A binder at this site has to satisfy two kinds of chemistry at close quarters. The target, a bacterial PaaI family thioesterase, presents a positively charged lysine and arginine beside a nonpolar patch of phenylalanine, prolines and valines. Charged groups need water or polar partners, whereas nonpolar surfaces favor being covered, and the binder must accommodate both.

Target sequence: MDVRTHRAIDHQRCGTPESVGEGTASVSLVPDPRMAADEHGLVHGGFVFGLADHAAMLAINEPTVVLGSAQVRLTAPVRVGQRLLATATLAERTGKRHEVDVEVRAGDTVVLTGRMTCFVPPRHVLASKTPNAPKEDTP

Starting minibinder, 68 residues: DNKIVEIDLVIDGRRARLKIEFYENGETDIELYFYKDDGDDDDNLELAMDIYFDKNGRPQYVFMYDVS

Here is the predicted structure of the unmutated complex.
């Protein structure tokens, strides 16, 4: 498994890569109590999103890949201790823009579905002085 | 098939190259380079800006780089 991006990510919080293919990836996570939002053990949805995003980045697997935007639905709650599997599949590619379909499952239950719009810029984003996107003034 | 347009120009007294790629789905990628010195080959270009537009002309990102 040749992981070319997100190599410094915390696997305990953001999941462990299980597979990386051409335009595909899967990442697993067993949420621990640090990810609970309350005393009932409800996992904060941000960790479910982070797991899906990790899988999407690996489905592209380019050193400079970054998330631009996402549309997701959190379709079922997650409890601490439930094994999660995120799967990602590259759906579209135009130039530097990549669209990735994502799904997170707890066993047979879908807990997140969505689509990540990702970009592969020519250089690392931190090598750039990136302003806020300019306001479009169209005559 | 994509269309690529490349234009050499001068910006504030500096030689530059603008590269615009138009994708069939209506998206556009614009790259601006400055020449490092008086050379004319492609090895002498330094990327200064990259803007990616969606099909509605909205910028998806804008990256600017320090150039020599």
């Amino acid at each position: 498994m040749d992981v070319r991006t997100h190599r410094a990510i915390d696997h305990q919080r953001c999941g462990t890569p299980e597979s990386v293919g051409e335009g595909t990836a899967s990442v697993s996570l067993v949420p621990d109590p640090r990810m609970a939002a309350d005393e009932h053990g409800l996992v904060h949805g941000g960790f479910v999103f982070g797991l899906a995003d990790h899988a999407a980045m690996l489905a592209i697997n380019e050193p400079t890949v970054v998330l631009g935007s996402a549309q997701v639905r959190l379709t079922a709650p997650v409890r601490v201790g439930q094994r999660l599997l995120a799967t990602a599949t590259l759906a579209e590619r135009t130039g530097k823009r990549h669209e990735v379909d994502v799904e997170v499952r707890a066993g047979d239950t879908v807990v997140l579905t969505g689509r990540m719009t990702c970009f592969v810029p020519p250089r690392h984003v931190l090598a750039s002085k990136t302003p806020n996107a300019p306001k479009e003034d169209t005559p | 098939d994509n269309k690529i347009v490349e234009i050499d120009l001068v910006i504030d007294g500096r030689r530059a190259r603008l590269k615009i790629e138009f994708y069939e789905n209506g998206e556009t990628d614009i790259e601006l380079y400055f020449y490092k010195d008086d050379g004319d080959d492609d090895d002498n270009l330094e990327l200064a800006m990259d803007i990616y537009f969606d099909k509605n002309g909205r910028p998806q990102y804008v990256f600017m780089y320090d150039v020599s």

Every structure and every effect on binding described here comes from computation, not from experiment.

In the starting model, the binder's Tyr23 and Asn25 rest against target Thr94. Binder Glu27 forms a salt bridge with target Arg97, while Asp29, Glu31 and Asp50 pair with target Lys96. Binder Tyr52, Gln60 and Tyr61 gather around target Phe119, and binder residues 63 to 66 follow the target loop from Pro121 to Lys129. Each round mutates the incumbent, the best design so far.

Round 1 changes binder tyrosine 61 to glycine. Carrying this mutation, the binder is predicted to bind worse than the incumbent. The tyrosine, on the fifth strand, lies against target Phe119, but the variant cannot be placed reliably, so its contacts are unknown. Glycine removes the ring and makes a strand more flexible, and either could explain the loss. Tyr61 stays.

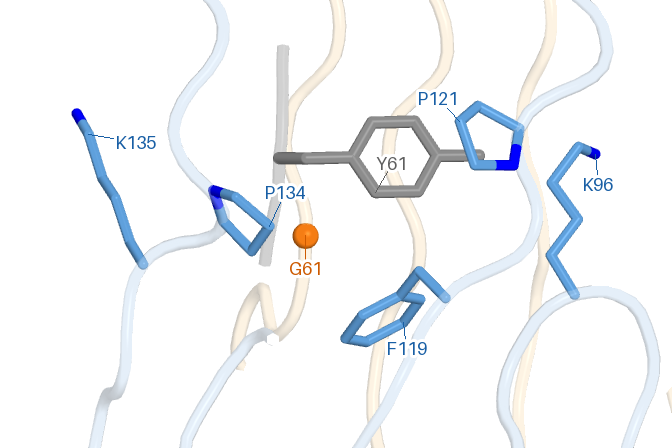
Tyrosine 61 to glycine, with the old side chain in gray, the new residue in orange and target residues, including Lys96, Phe119 and Pro121, in blue. The close-ups each come from a single predicted structure, whose polar contacts are dashed; a bond that most other predictions lack is treated as absent in the text.

Round 2 changes aspartate 50 to phenylalanine on the binder's fourth strand. Following this mutation, the binder is expected to bind more strongly. A salt bridge to target Lys96 gives way to a ring lying against Lys96, Pro121 and Pro122. Nonpolar contact plausibly serves better here, since other acidic residues can still pair with the lysine.

The whole binder also shifts. Its Glu21 now pairs with target Lys96, Glu31 reaches target Pro122 and Tyr61 reaches target Val66, while Glu27 loses its packing against target Arg97 and Phe63 leaves target Pro121 and Ser128. This design becomes the incumbent.

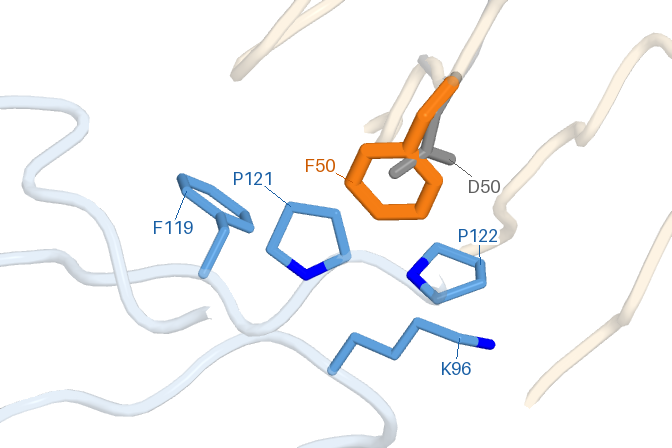
Aspartate 50 to phenylalanine near target Lys96, Phe119, Pro121 and Pro122, with the old binder superimposed on the new pose.

Round 3 changes glutamate 27 to aspartate on the binder's third strand. The computed effect on binding is detrimental. Both side chains touch target Thr94 and form a salt bridge with target Arg97, so the contacts do not explain the difference. The incumbent keeps its glutamate.

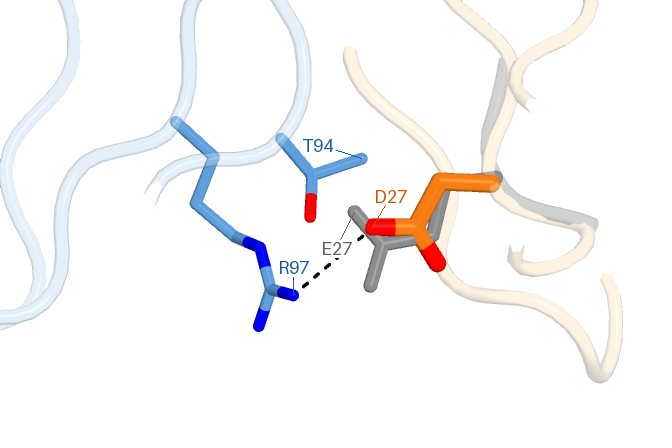
Glutamate 27 to aspartate beside target Thr94 and Arg97.

Round 4 changes phenylalanine 63 to histidine on the fifth strand. With this mutation, the binder is predicted to bind better than the incumbent. Histidine preserves the contact with target Val125 and adds a hydrogen bond to that residue's backbone. Even a nonpolar residue offers polar backbone atoms, and a ring able to use them probably accounts for the gain. His63 is carried forward.

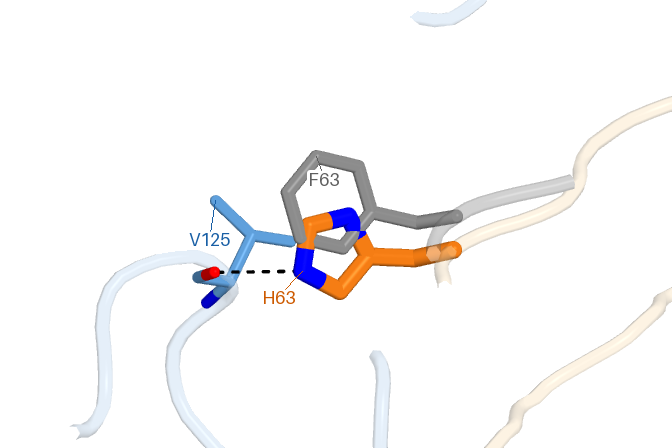
Phenylalanine 63 to histidine beside target Val125.

Round 5 changes glutamine 60 to methionine and tyrosine 61 to phenylalanine. After these mutations, the binder's modelled binding is stronger. Met60 keeps glutamine's contact with target Phe119 and also lies against target Arg97. Phe61 touches target Val66 and Phe119, as tyrosine does, while binder Tyr52 loses contact with target Lys96. Both mutations make the fifth strand less polar, which may suit the surroundings of Phe119, but their contributions cannot be separated. Both are kept.

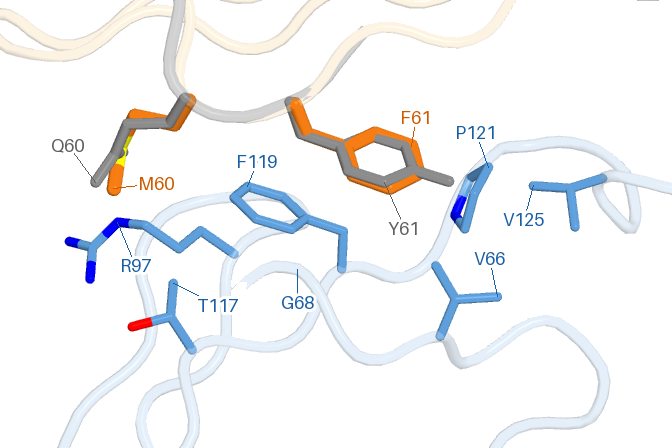
Glutamine 60 to methionine and tyrosine 61 to phenylalanine, with target residues including Val66, Arg97 and Phe119.

Round 6 changes leucine 47 to valine on the binder's fourth strand. The predicted effect on binding is about neutral. Valine is shorter but reaches target Pro122 and Arg123 just as leucine does, suggesting that the extra length adds little. The incumbent stands.

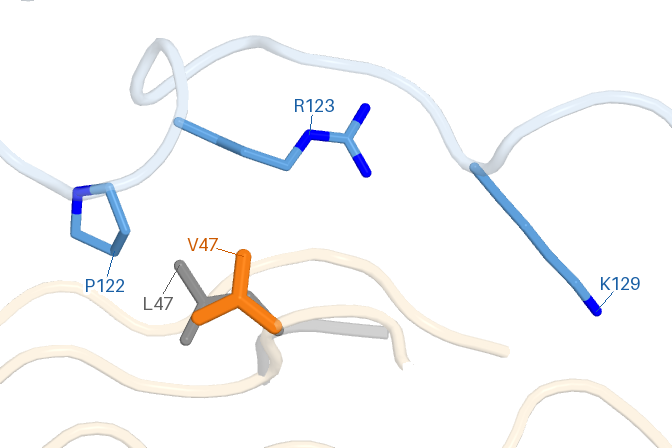
Leucine 47 to valine near target Pro122, Arg123 and Lys129.

Round 7 combines glutamate 27 to aspartate with leucine 47 to valine. Carrying both, the binder is expected to bind much like the incumbent. Asp27 retains the contacts with target Thr94 and Arg97, while Val47 keeps target Arg123 but loses Pro122. The penalty seen for aspartate alone does not appear, and the contacts offer no clear reason. Neither mutation is adopted here.

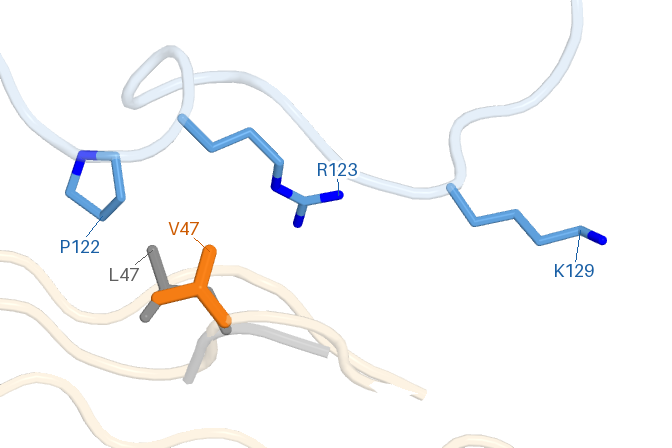
Leucine 47 to valine in the double mutant, near target Pro122, Arg123 and Lys129.

Round 8 changes arginine 58 to glutamate in a binder loop. Following this mutation, predicted binding is about as strong as before. Neither residue makes a lasting contact with the target, which probably explains why even a charge reversal matters little. The incumbent is unchanged.

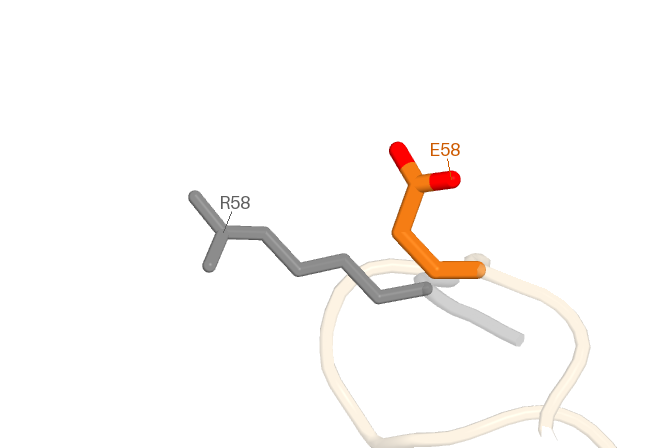
Arginine 58 to glutamate, with no target residue close enough to be drawn.

Round 9 changes binder methionine 60 to glutamate. The modelled effect on binding is unfavorable. Glutamate still touches target Phe119 and replaces methionine's packing against target Arg97 with a salt bridge, but it also brings its negative charge close to target Glu99. That repulsion, together with the cost of stripping water from a carboxylate, may outweigh the new pairing. A salt bridge has to be judged along with its neighbors. Met60 stays.

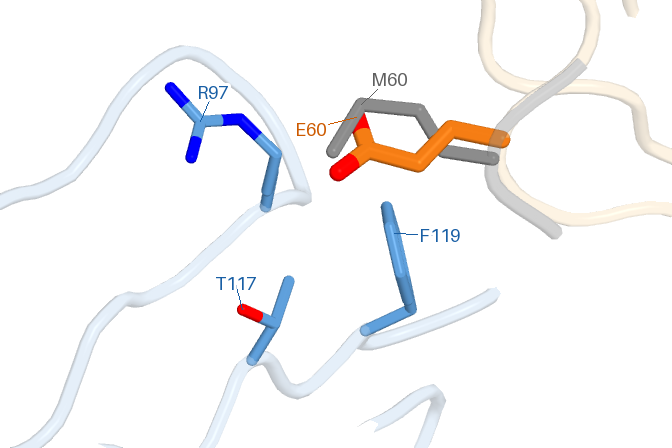
Methionine 60 to glutamate beside target Arg97, Thr117 and Phe119.

Round 10 changes glutamate 27 to aspartate, threonine 28 to valine, leucine 47 to valine and arginine 58 to glutamate. With all four, the binder is predicted to bind better than the incumbent. Asp27 keeps the contacts with target Thr94 and Arg97, Val47 keeps those with target Pro122 and Arg123, and positions 28 and 58 have no persistent target partner before or after. Elsewhere, binder Phe61 gains contact with target Val125, and binder Glu31 loses target Pro122.

Val28 is the only mutation not tried earlier, and valine's preference for strands might steady the sheet. It is not tested alone, however, so the gain belongs to the combination. All four are carried forward.

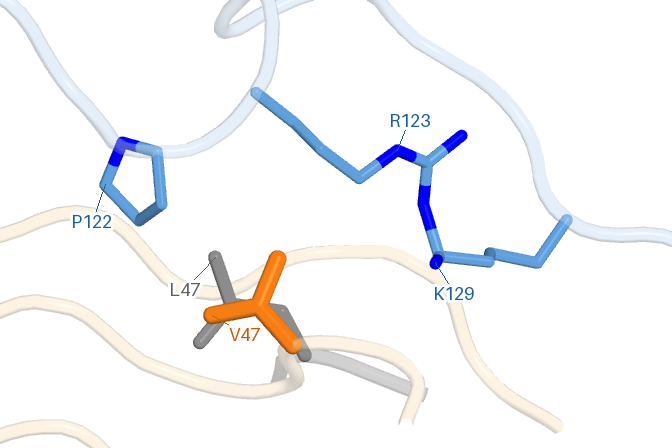
Leucine 47 to valine in the quadruple mutant, near target Pro122, Arg123 and Lys129.

Round 11 changes valine 67 to isoleucine near the binder's C terminus. After this mutation, the binder is expected to bind about as strongly as before. Either side chain only grazes target Lys129, so the added carbon apparently has little to act on. Binder Arg14 also comes near the like charge of Lys129, without an evident net cost. Val67 stays.

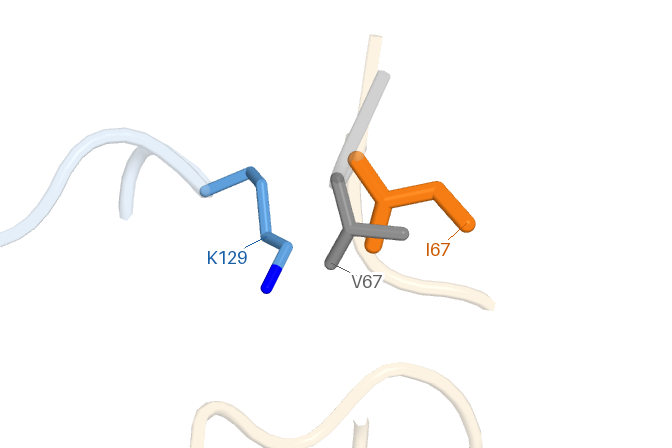
Valine 67 to isoleucine near target Lys129, with the old binder superimposed on the new pose.

Round 12 changes binder phenylalanine 61 to glutamate. The computed effect on binding is detrimental. The ring spans target Val66, Phe119, Pro121 and Val125, whereas glutamate keeps only Phe119. Binder His63 gains contact with target Pro121 but loses its hydrogen bond to Val125, and new backbone hydrogen bonds from binder Val47 and Asp66 to target Arg123 do not make up the difference. The likely problem is a charge in a nonpolar patch that is now less well covered. Phe61 stays.

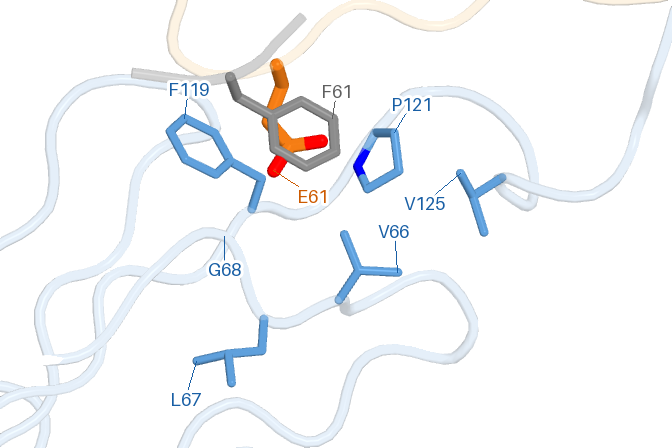
Phenylalanine 61 to glutamate, with target residues including Val66, Phe119, Pro121 and Val125.

Round 13 changes aspartate 27 to threonine and tyrosine 52 to tryptophan. Carrying this pair, the binder is predicted to bind far worse than the incumbent. In the incumbent, Asp27 pairs with target Arg97, while Tyr52, on the fourth strand, hydrogen bonds to the backbone of target Thr94 and lies against Arg97 and Phe119. The variant yields no trustworthy bound structure. Threonine lacks the charge, and tryptophan is bulkier and lacks the hydroxyl, so either or both could be responsible. Neither is kept.

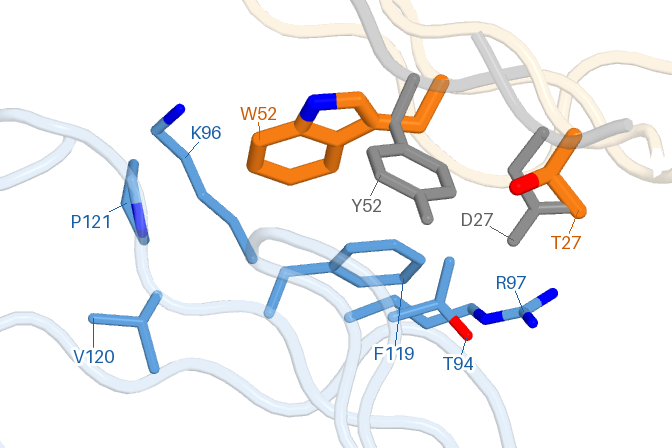
Aspartate 27 to threonine and tyrosine 52 to tryptophan, with target residues including Thr94, Arg97 and Phe119.

Round 14 changes binder phenylalanine 61 to leucine. Following this mutation, modelled binding is weaker. Leucine touches target Phe119 but not Val66, Pro121 or Val125, although binder Tyr65 now meets Val125. Since leucine loses the same contacts as glutamate without introducing a charge, being nonpolar seems insufficient here, and the reach of a flat ring probably matters too. The incumbent stands.

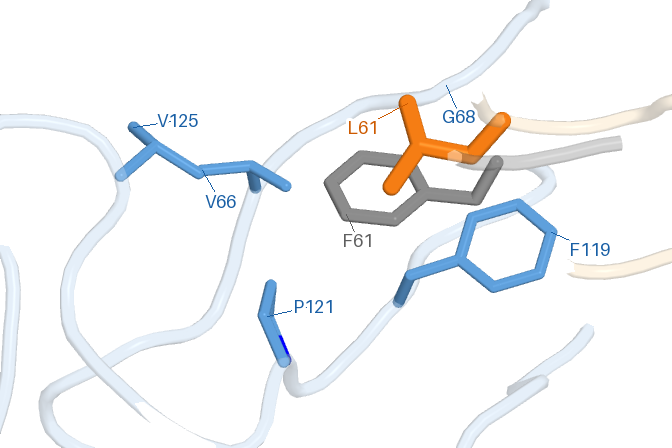
Phenylalanine 61 to leucine near target Val66, Gly68, Phe119, Pro121 and Val125.

Round 15 changes binder lysine 36 to histidine, phenylalanine 50 to lysine, tyrosine 52 to glutamate and tyrosine 65 to tryptophan. The predicted effect on binding is severely detrimental. The variant's position on the target is uncertain, leaving only the old contacts to reason from. Lys36 merely brushes target Asn132, but Phe50 covers target Lys96, Phe119, Pro121 and Pro122. Tyr52 engages target Thr94, Arg97 and Phe119, and Tyr65 rests on target Arg123 and hydrogen bonds to its backbone. Replacing two central rings with charges, one of them a lysine near Lys96, is a plausible cause, though no single mutation can be blamed. All are discarded.

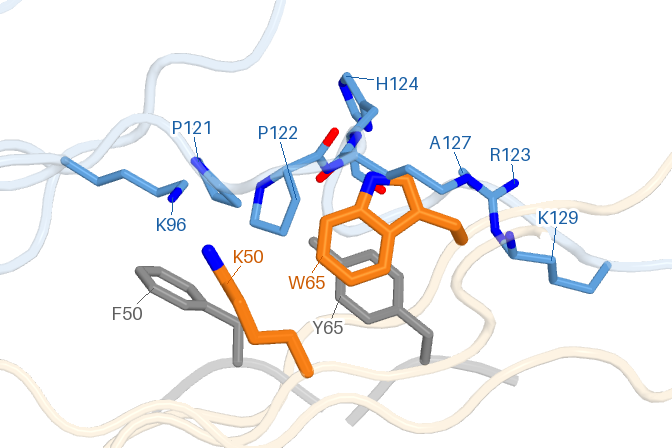
Phenylalanine 50 to lysine and tyrosine 65 to tryptophan near target Lys96, Pro121, Pro122 and Arg123, with the variant superimposed on the incumbent's pose.

Round 16 changes aspartate 27 to glutamate and aspartate 66 to asparagine. With these mutations, the binder is expected to bind worse than the incumbent. Position 27 keeps its contacts with target Thr94 and Arg97. In the binder's tail, Asp66 skims target Ser128 and Lys129, and Asn66 skims only Lys129. Binder Asn25 also loses its packing against Thr94, and Phe61 no longer reaches target Val125. These losses may explain the result, but they cannot be assigned to either mutation. Both aspartates stay.

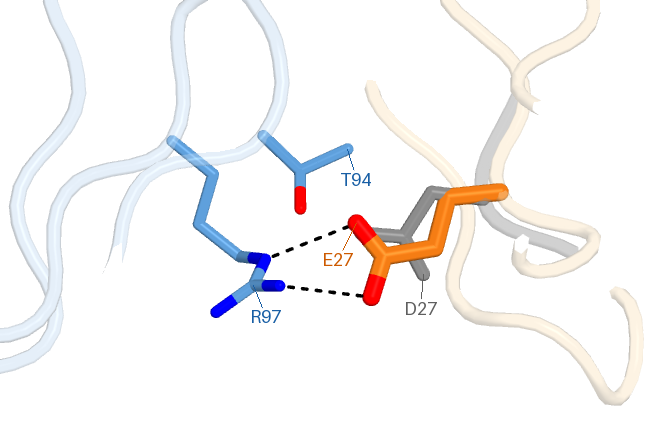
Aspartate 27 to glutamate beside target Thr94 and Arg97.

Round 17 changes binder phenylalanine 50 to tryptophan. After this mutation, computed binding is weaker. Tryptophan meets the same target residues, Lys96, Phe119, Pro121 and Pro122, but binder Phe61 loses its contact with Pro121. The larger ring finds no new partner and may disturb the packing of the neighboring strand. Phe50 stays.

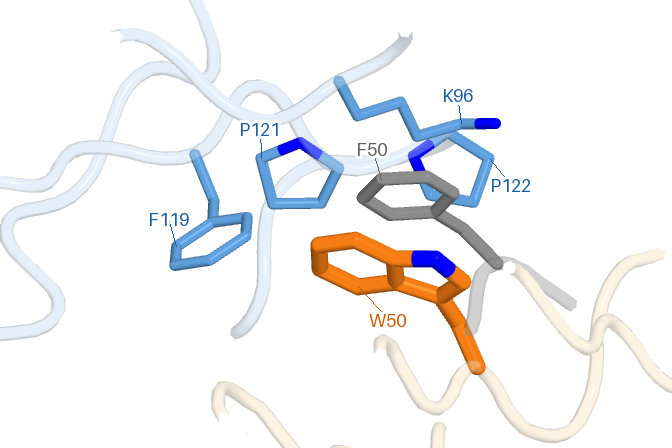
Phenylalanine 50 to tryptophan near target Lys96, Phe119, Pro121 and Pro122.

The best design overall is the one from round 10. It differs from the start by Asp27, Val28, Val47, Phe50, Glu58, Met60, Phe61 and His63. Its interface is modelled with confidence, and it is predicted to bind far better than the starting design.

Final sequence: DNKIVEIDLVIDGRRARLKIEFYENGDVDIELYFYKDDGDDDDNLEVAMFIYFDKNGEPMFVHMYDVS

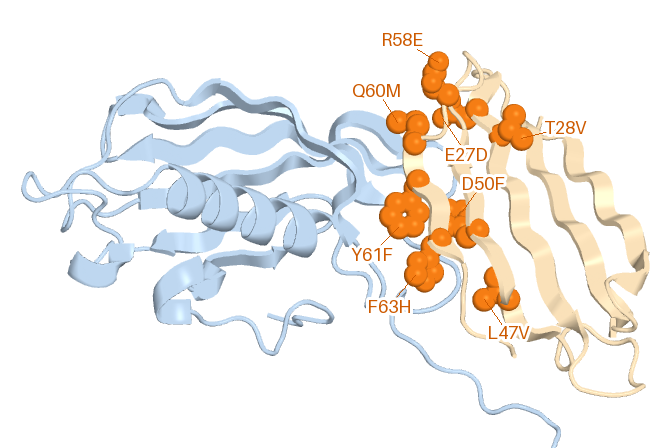
The whole final complex, with the target in pale blue, the binder in pale orange and the side chains that differ from the start as orange spheres.

For this target, the predictions favor a binder that covers the nonpolar patch around target Phe119 and Pro121 with side chains of suitable size. At binder position 50, phenylalanine does better than aspartate or the larger tryptophan. Position 61 favors an aromatic ring over glycine, leucine or glutamate, and position 60 favors methionine over an acid that would sit near target Glu99.

Around that core, the favored design uses rings that also hydrogen bond to the target backbone: His63, which has the support of a single mutation, and Tyr52 and Tyr65, which are altered only in combinations. Acidic residues at binder positions 27, 29 and 31 meet target Arg97 and Lys96, with the choice of aspartate or glutamate at 27 apparently depending on the rest of the sequence. Positions 47, 58 and 67 tolerate the mutations tried. What the predictions discourage is placing charge in the nonpolar core, or making its rings smaller or bulkier.